Nanobody side chains at the surface of a DUF2380 protein

The target is a DUF2380 domain-containing protein from Acidiphilium: MAFCIGPSVALAHQPTAGAKILVEPFDLFDTSIDHRAFVLADQKRWLVDAVTAMRSELADNKKLTVVNGAVTERATASALNSYQHPSACRSCAIDAARSAGAQYVFIGSIHKVSDLIIYMRGELDSVGHSQPLMVKSMEVKADNKTMILRAAATMVSAINRNLLLKNERP

The starting nanobody is: QVQLQESGGGLVQAGGSLRLSCVASGRTDSLGAMVWFRQAPGKERKFVAAIRGGRTYYAESVKGRFTISRDNAKNTVHLQMNSLKPEDTAVYYCHSLDVDIFLDYWGKGTQVTVSS

Computed backbone of the complex, before any changes:
């Protein structure tokens, strides 16, 4: 099997030990238009659960420092108050990262088309870089906490692989 | 950059059949599931059926009566609607999501009217 490694692997920004990452609250695009109260409440809960799990799991990576909640709230407040979908504003995310003293920012969002068709998108950006380090989209198999958390864990794995590969010294 | 165009709506008697088509054009390579929604007068838009990667999904109210299919060569999705009932009367919309940028695309809709 021949190794064909694309140019994106060779040019990525390398993290330093203890580099800071800002993990934004998950954004929700809700095309399903399901306004039942328990559905809306469940969606709010698993959005919080997803970001909380991601922050906790990323904190296990000793090469990263995850920006804490109070700093994150302050750094993201302007975008969250100004935009219906702050995740669509990459420059807003970069500004939040700078404000928080972070080298990286993760921008997560979920698009619910129906209770059967759900996507999660994650974008990893570096301050000072014009293009994202990573963009990943995936299906969430069901509208429930377990599947949302499984998708969030996949995003953490993708972040760690992206940063580890760029720093790997085998 | 994506356009969706529905066709095939019309007036049909209860028990009859119609076949809807949705043609996607433009930059379609990042589109996710192709989805049919419908909206009856005075009601909210509701999911009908979807197709993604050979898998099909149906709302309970249409299972066994509607069949979604895809013609990949023509970027076209079809909704075969059999055993139509008056409650199937609605504007039917084609939808897809560009999964790379999370942008929704909607067709303009096609009217289906089922008379008793």
């Amino acid at each position: 099997m021949a190794f064909c490694i694309g140019p994106s692997v060779a040019l990525a920004h390398q993290p330093t030990a203890g580099a800071k990452i800002l993990v934004e609250p998950f954004d929700l695009f809700d095309t399903s238009i399901d306004h039942r109260a328990f559905v809306l409440a469940d969606q709010k809960r698993w959005l919080v659960d997803a970001v909380t799990a991601m922050r906790s799991e990323l904190a296990d990576n000793k090469k990263l420092t995850v920006v804490n909640g109070a700093v994150t709230e302050r750094a993201t407040a302007s975008a969250l108050n100004s935009y219906q979908h702050p995740s669509a504003c990459r420059s807003c995310a970069i500004d939040a990262a700078r404000s928080a003293g972070a080298q990286y920012v993760f921008i997560g969002s979920i698009h619910k088309v129906s209770d059967l068709i759900i996507y999660m998108r994650g974008e990893l950006d570096s301050v000072g870089h014009s293009q994202p380090l990573m963009v990943k989209s995936m299906e969430v198999k069901a509208d429930n906490k377990t599947m949302i958390l499984r998708a969030a864990a996949t995003m953490v794995s993708a972040i760690n692989r992206n940063l580890l590969l760029k720093n790997e010294r085998p | 950059q994506v356009q969706l165009q529905e066709s095939g709506g019309g007036l049909v008697q209860a028990g009859g059949s119609l076949r809807l088509s949705c043609v996607a054009s433009g930059r379609t390579d990042s589109l996710g599931a192709m989805v049919w929604f419908r909206q009856a007068p005075g009601k909210e838009r509701k999911f009908v059926a979807a197709i993604r990667g050979g898998r099909t999904y149906y709302a309970e109210s249409v299972k066994g009566r509607f069949t979604i299919s895809r013609d990949n060569a023509k970027n076209t999705v079809h909704l075969q609607m059999n055993s139509l009932k008056p409650e199937d009367t609605a504007v039917y919309y084609c939808h897809s999501l560009d999964v790379d940028i999370f942008l929704d695309y909607w067709g303009k809709g096609t009217q289906v009217t089922v008379s008793s």

The site consists of target strands carrying F29, S109 to S114, I117 to R121, S137 and E139, with neighbouring loop residues such as T31 and L116. Numbering runs sequentially along each chain, without an antibody scheme. All structures and effects on binding described here are computed, not measured in a laboratory.

Each mutant is made from the best design so far, the incumbent, and compared with it. Changes are always in the nanobody.

What do A33V and Y57R do together? In CDR1, A33 touches target I117 and forms a backbone hydrogen bond to target Y119. In CDR2, Y57 lies against target L116 and I117.

Prediction: The modelled interaction gets much weaker, and the nanobody has no reliable placement. Valine may crowd its neighbours, while arginine brings charge to a hydrophobic patch, but this pair cannot separate the effects.

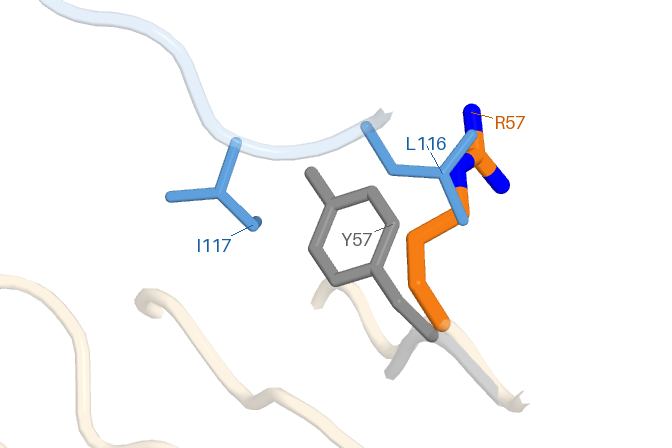
Y57R near target L116 and I117, overlaid on the incumbent's pose, with the old side chain gray, the new one orange and target residues blue. These views use one predicted model apiece and draw its polar contacts as dashes; only those that persist from model to model count as bonds in the text.

How does A33L fare with L97T? A33 sits against target I117, and L97 in CDR3 touches target H111 and Y119.

Prediction: Predicted affinity decreases sharply, leaving the binding position uncertain. Added bulk at 33 or lost hydrophobic surface at 97 could be responsible.

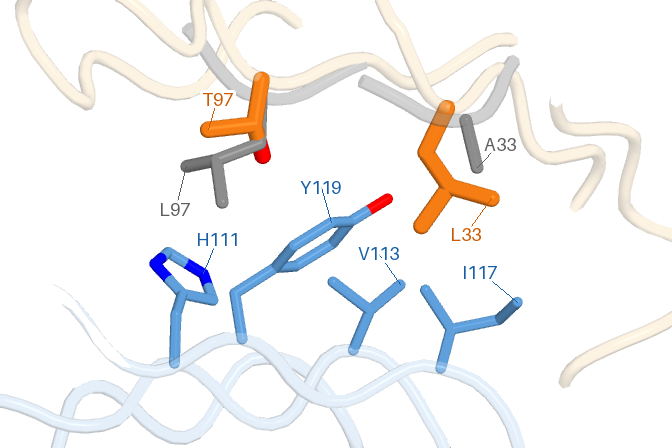
A33L and L97T overlaid on the incumbent's pose, with target H111, V113, I117 and Y119.

What follows from D104W? This CDR3 aspartate forms a hydrogen bond to target H111.

Prediction: The mutant is predicted to bind far worse, with no dependable docking. Tryptophan is much larger and cannot accept a hydrogen bond as the carboxylate can, which may explain the loss.

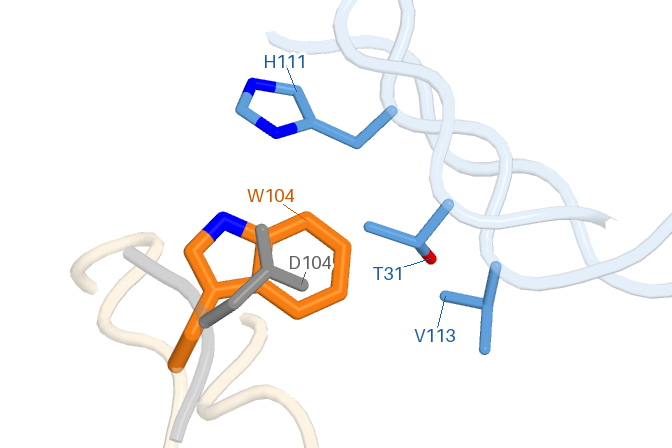
D104W with target T31, H111 and V113.

What is the effect of F102N? The CDR3 phenylalanine touches target F29, S109, I110, H111, Y119, M120 and R121.

Prediction: This change is predicted to impair binding severely, and no clear arrangement emerges. A small polar amide probably cannot replace the broad ring that spans these strands.

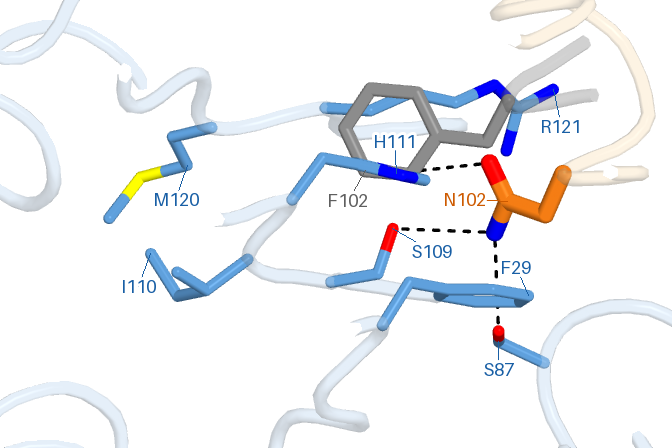
F102N with target residues including F29, S109, H111 and R121.

How does L97Y compare? The leucine rests against the rings of target H111 and Y119.

Prediction: It comes out far behind in the prediction, without a trustworthy complex. The rigid, longer tyrosine may not fit the space that leucine occupies.

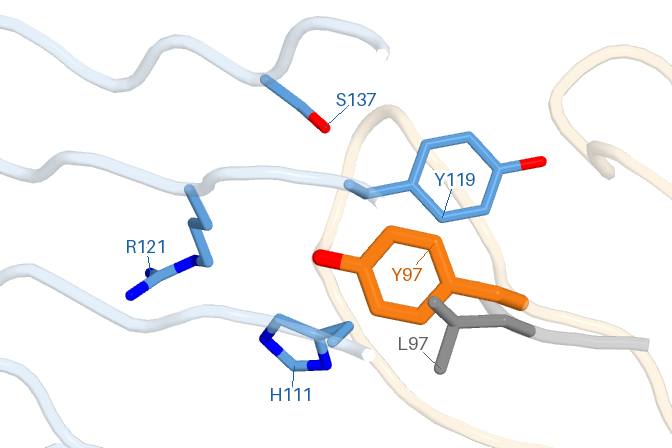
L97Y with target H111, Y119, R121 and S137.

What happens with Y57L and F102Y? Y57 covers target L116 and I117, while F102 contacts the strands around target H111 and Y119.

Prediction: The modelled interaction gets far weaker, and its geometry is unresolved. Losing the ring at 57 or adding a poorly placed hydroxyl at 102 might be costly, but neither is tested alone.

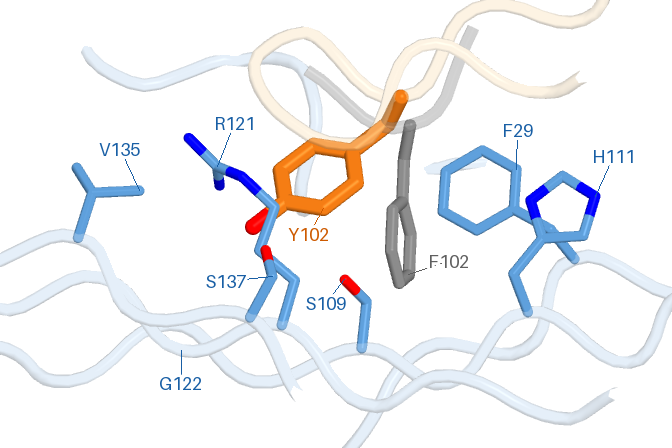
F102Y overlaid on the incumbent's pose, with target residues including F29, S109, H111 and R121.

What does A33V do by itself? The alanine touches target I117, and its backbone bonds to target Y119.

Prediction: Predicted affinity decreases greatly, and the nanobody finds no convincing position. This change is therefore enough to cause a large loss without Y57R. A branched side chain probably needs more room than this close backbone approach allows.

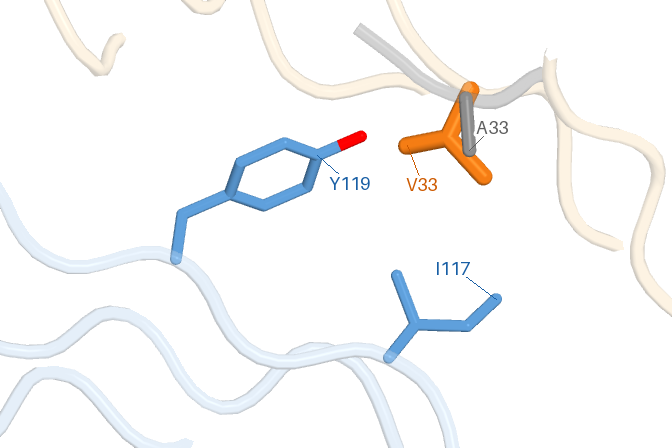
A33V with target I117 and Y119.

How does D104Q behave? The aspartate's hydrogen-bond partner is target H111.

Prediction: The mutant is predicted to bind much worse, with its placement in doubt. Glutamine can form hydrogen bonds but is longer and neutral. Taken with D104W, this suggests that aspartate's short reach or its charge matters.

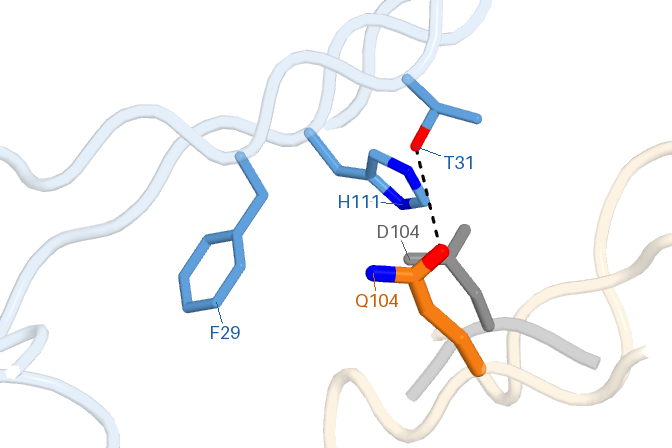
D104Q with target F29, T31 and H111.

What comes of L97S? Leucine provides a nonpolar contact with target H111 and Y119.

Prediction: The change is predicted to impair binding heavily, and no firm docking results. Serine likely leaves a gap beside the two rings.

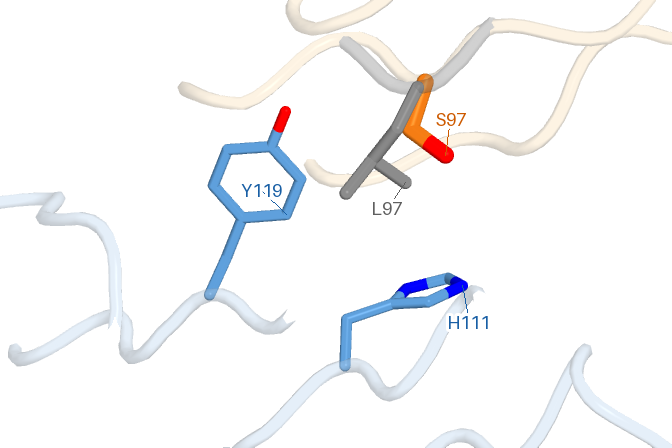
L97S overlaid on the incumbent's pose, with target H111 and Y119.

And what of L97F? Here a ring replaces the branched chain touching target H111 and Y119.

Prediction: It too comes out far behind in the prediction, with no reliable orientation. Hydrophobicity alone is not enough. Since serine and both aromatics lose, leucine's size and shape seem to matter.

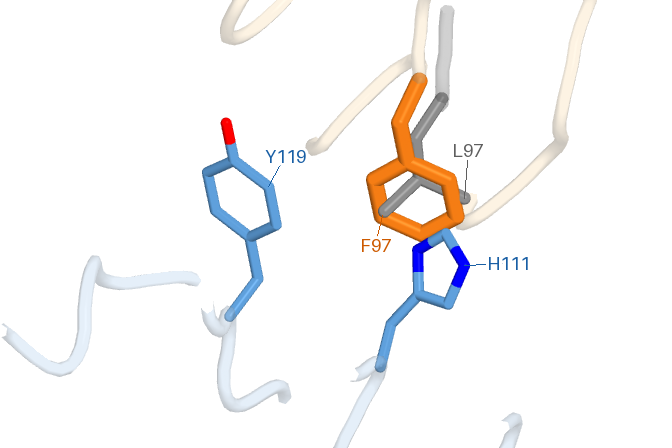
L97F with target H111 and Y119.

How do G32V and D104Y work together? G32 in CDR1 only grazes target Y119, while D104 bonds to target H111.

Prediction: The modelled interaction gets much weaker, and the complex is poorly defined. Losing aspartate fits the earlier results at 104, though valine could also restrict the backbone at 32.

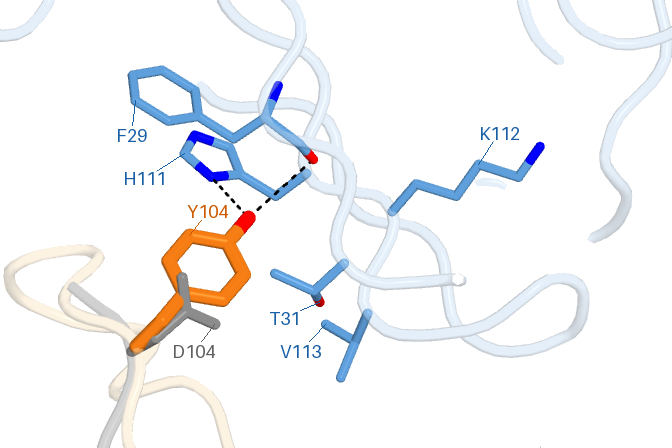
D104Y with target F29, T31, H111, K112 and V113.

What do R52Y and V99L bring? R52 in CDR2 makes only marginal contact with target E139. V99 in CDR3 touches target Y119 and forms a backbone hydrogen bond to target S137.

Prediction: Predicted affinity increases, and the mutant becomes the incumbent, carrying both changes forward. Y52 lies against target Y119 and E139, while L99 keeps valine's contacts. Nanobody R55 also gains a salt bridge to target E139. Fuller coverage of Y119 and the new charge pair may both help, but neither change can take the credit alone.

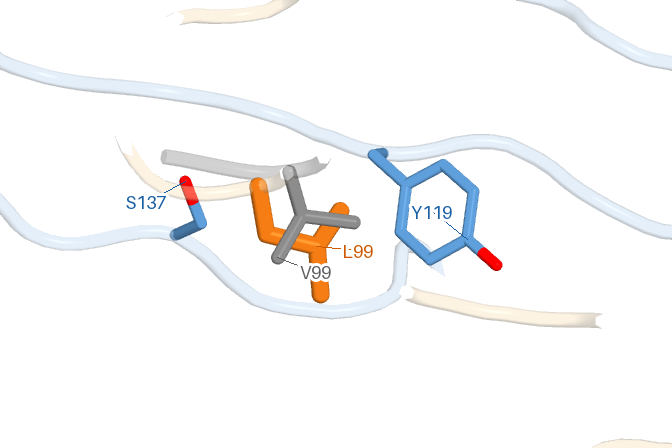
V99L with target Y119 and S137.

What does L99W do to this incumbent? The leucine touches target Y119, with its backbone bonded to target S137.

Prediction: The mutant is predicted to bind far worse and cannot be placed with confidence. Valine and leucine both fit here, so the bulky indole may disturb the backbone pairing.

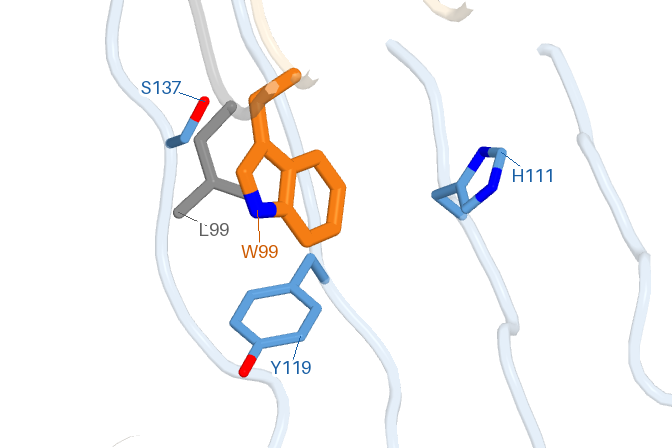
L99W with target H111, Y119 and S137.

What is the result of F102W? Phenylalanine contacts target F29, S109 to H111, and Y119 to R121.

Prediction: The modelled interaction gets stronger, and W102 joins Y52 and L99 in the new incumbent. Tryptophan keeps the same neighbours and now forms a hydrogen bond to target S109, although nanobody D100 loses its backbone bond to target R121. The indole probably offers both a broad surface and a well-placed donor, a combination that asparagine lacks and tyrosine may not match.

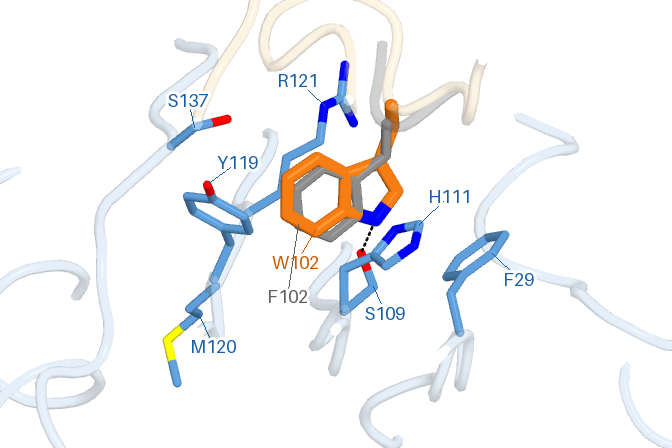
F102W with target residues including F29, S109, H111, Y119 and R121.

How do A33L and Y52F fare together? A33 meets target I117 and Y119, and Y52 lies against target Y119 and E139.

Prediction: The pair comes out far behind in the prediction, with no dependable binding position, so the incumbent stays. Every mutant that enlarges residue 33 loses, which points to crowding there. The value of the Y52 hydroxyl remains unknown.

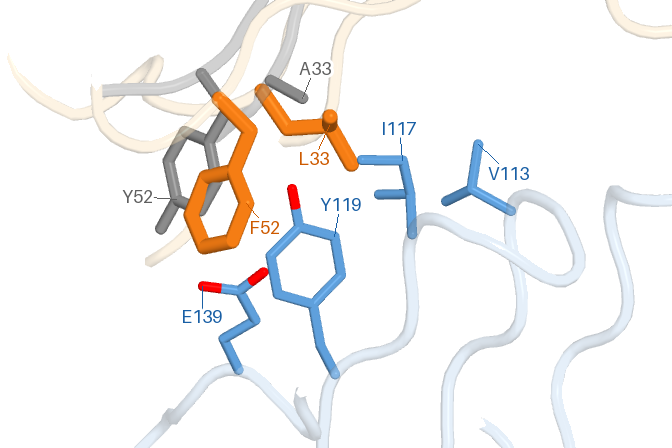
Y52F and A33L overlaid on the incumbent's pose, with target V113, I117, Y119 and E139.

The best design overall carries R52Y, V99L and F102W. It is predicted to bind far better than the start, with moderate confidence in the modelled interface: QVQLQESGGGLVQAGGSLRLSCVASGRTDSLGAMVWFRQAPGKERKFVAAIYGGRTYYAESVKGRFTISRDNAKNTVHLQMNSLKPEDTAVYYCHSLDLDIWLDYWGKGTQVTVSS

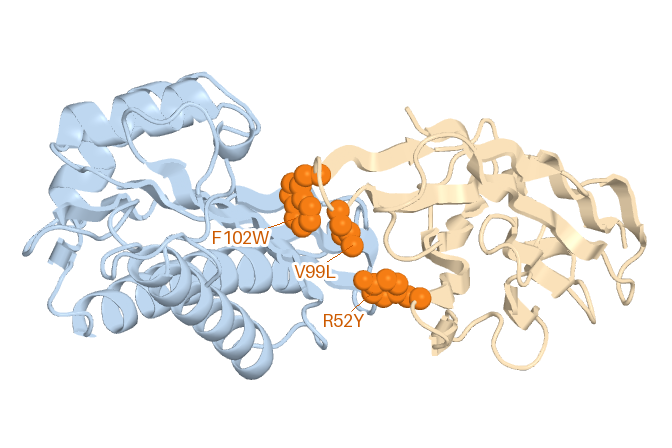
The final complex, with the target pale blue, the nanobody pale orange and side chains that differ from the start as orange spheres.

Against this target, the predictions favor a large aromatic at nanobody position 102, best of all tryptophan, which spans the strands and bonds to target S109. They favor alanine at 33 beside target I117, leucine at 97 against target H111 and Y119, and aspartate at 104, which in the final model bonds to target T31 and H111. Tyrosine at 52 and leucine at 99 are favored as a pair around target Y119, with nanobody R55 meeting target E139.

Nanobody Y57 covers target L116 and I117, and framework residues F37, F47 and W106 add contact around target T31, V113 and S114, though none is tested alone. The predictions argue against more bulk at 33, serine or aromatics at 97, tryptophan at 99, a small polar residue at 102, and longer, neutral replacements at 104.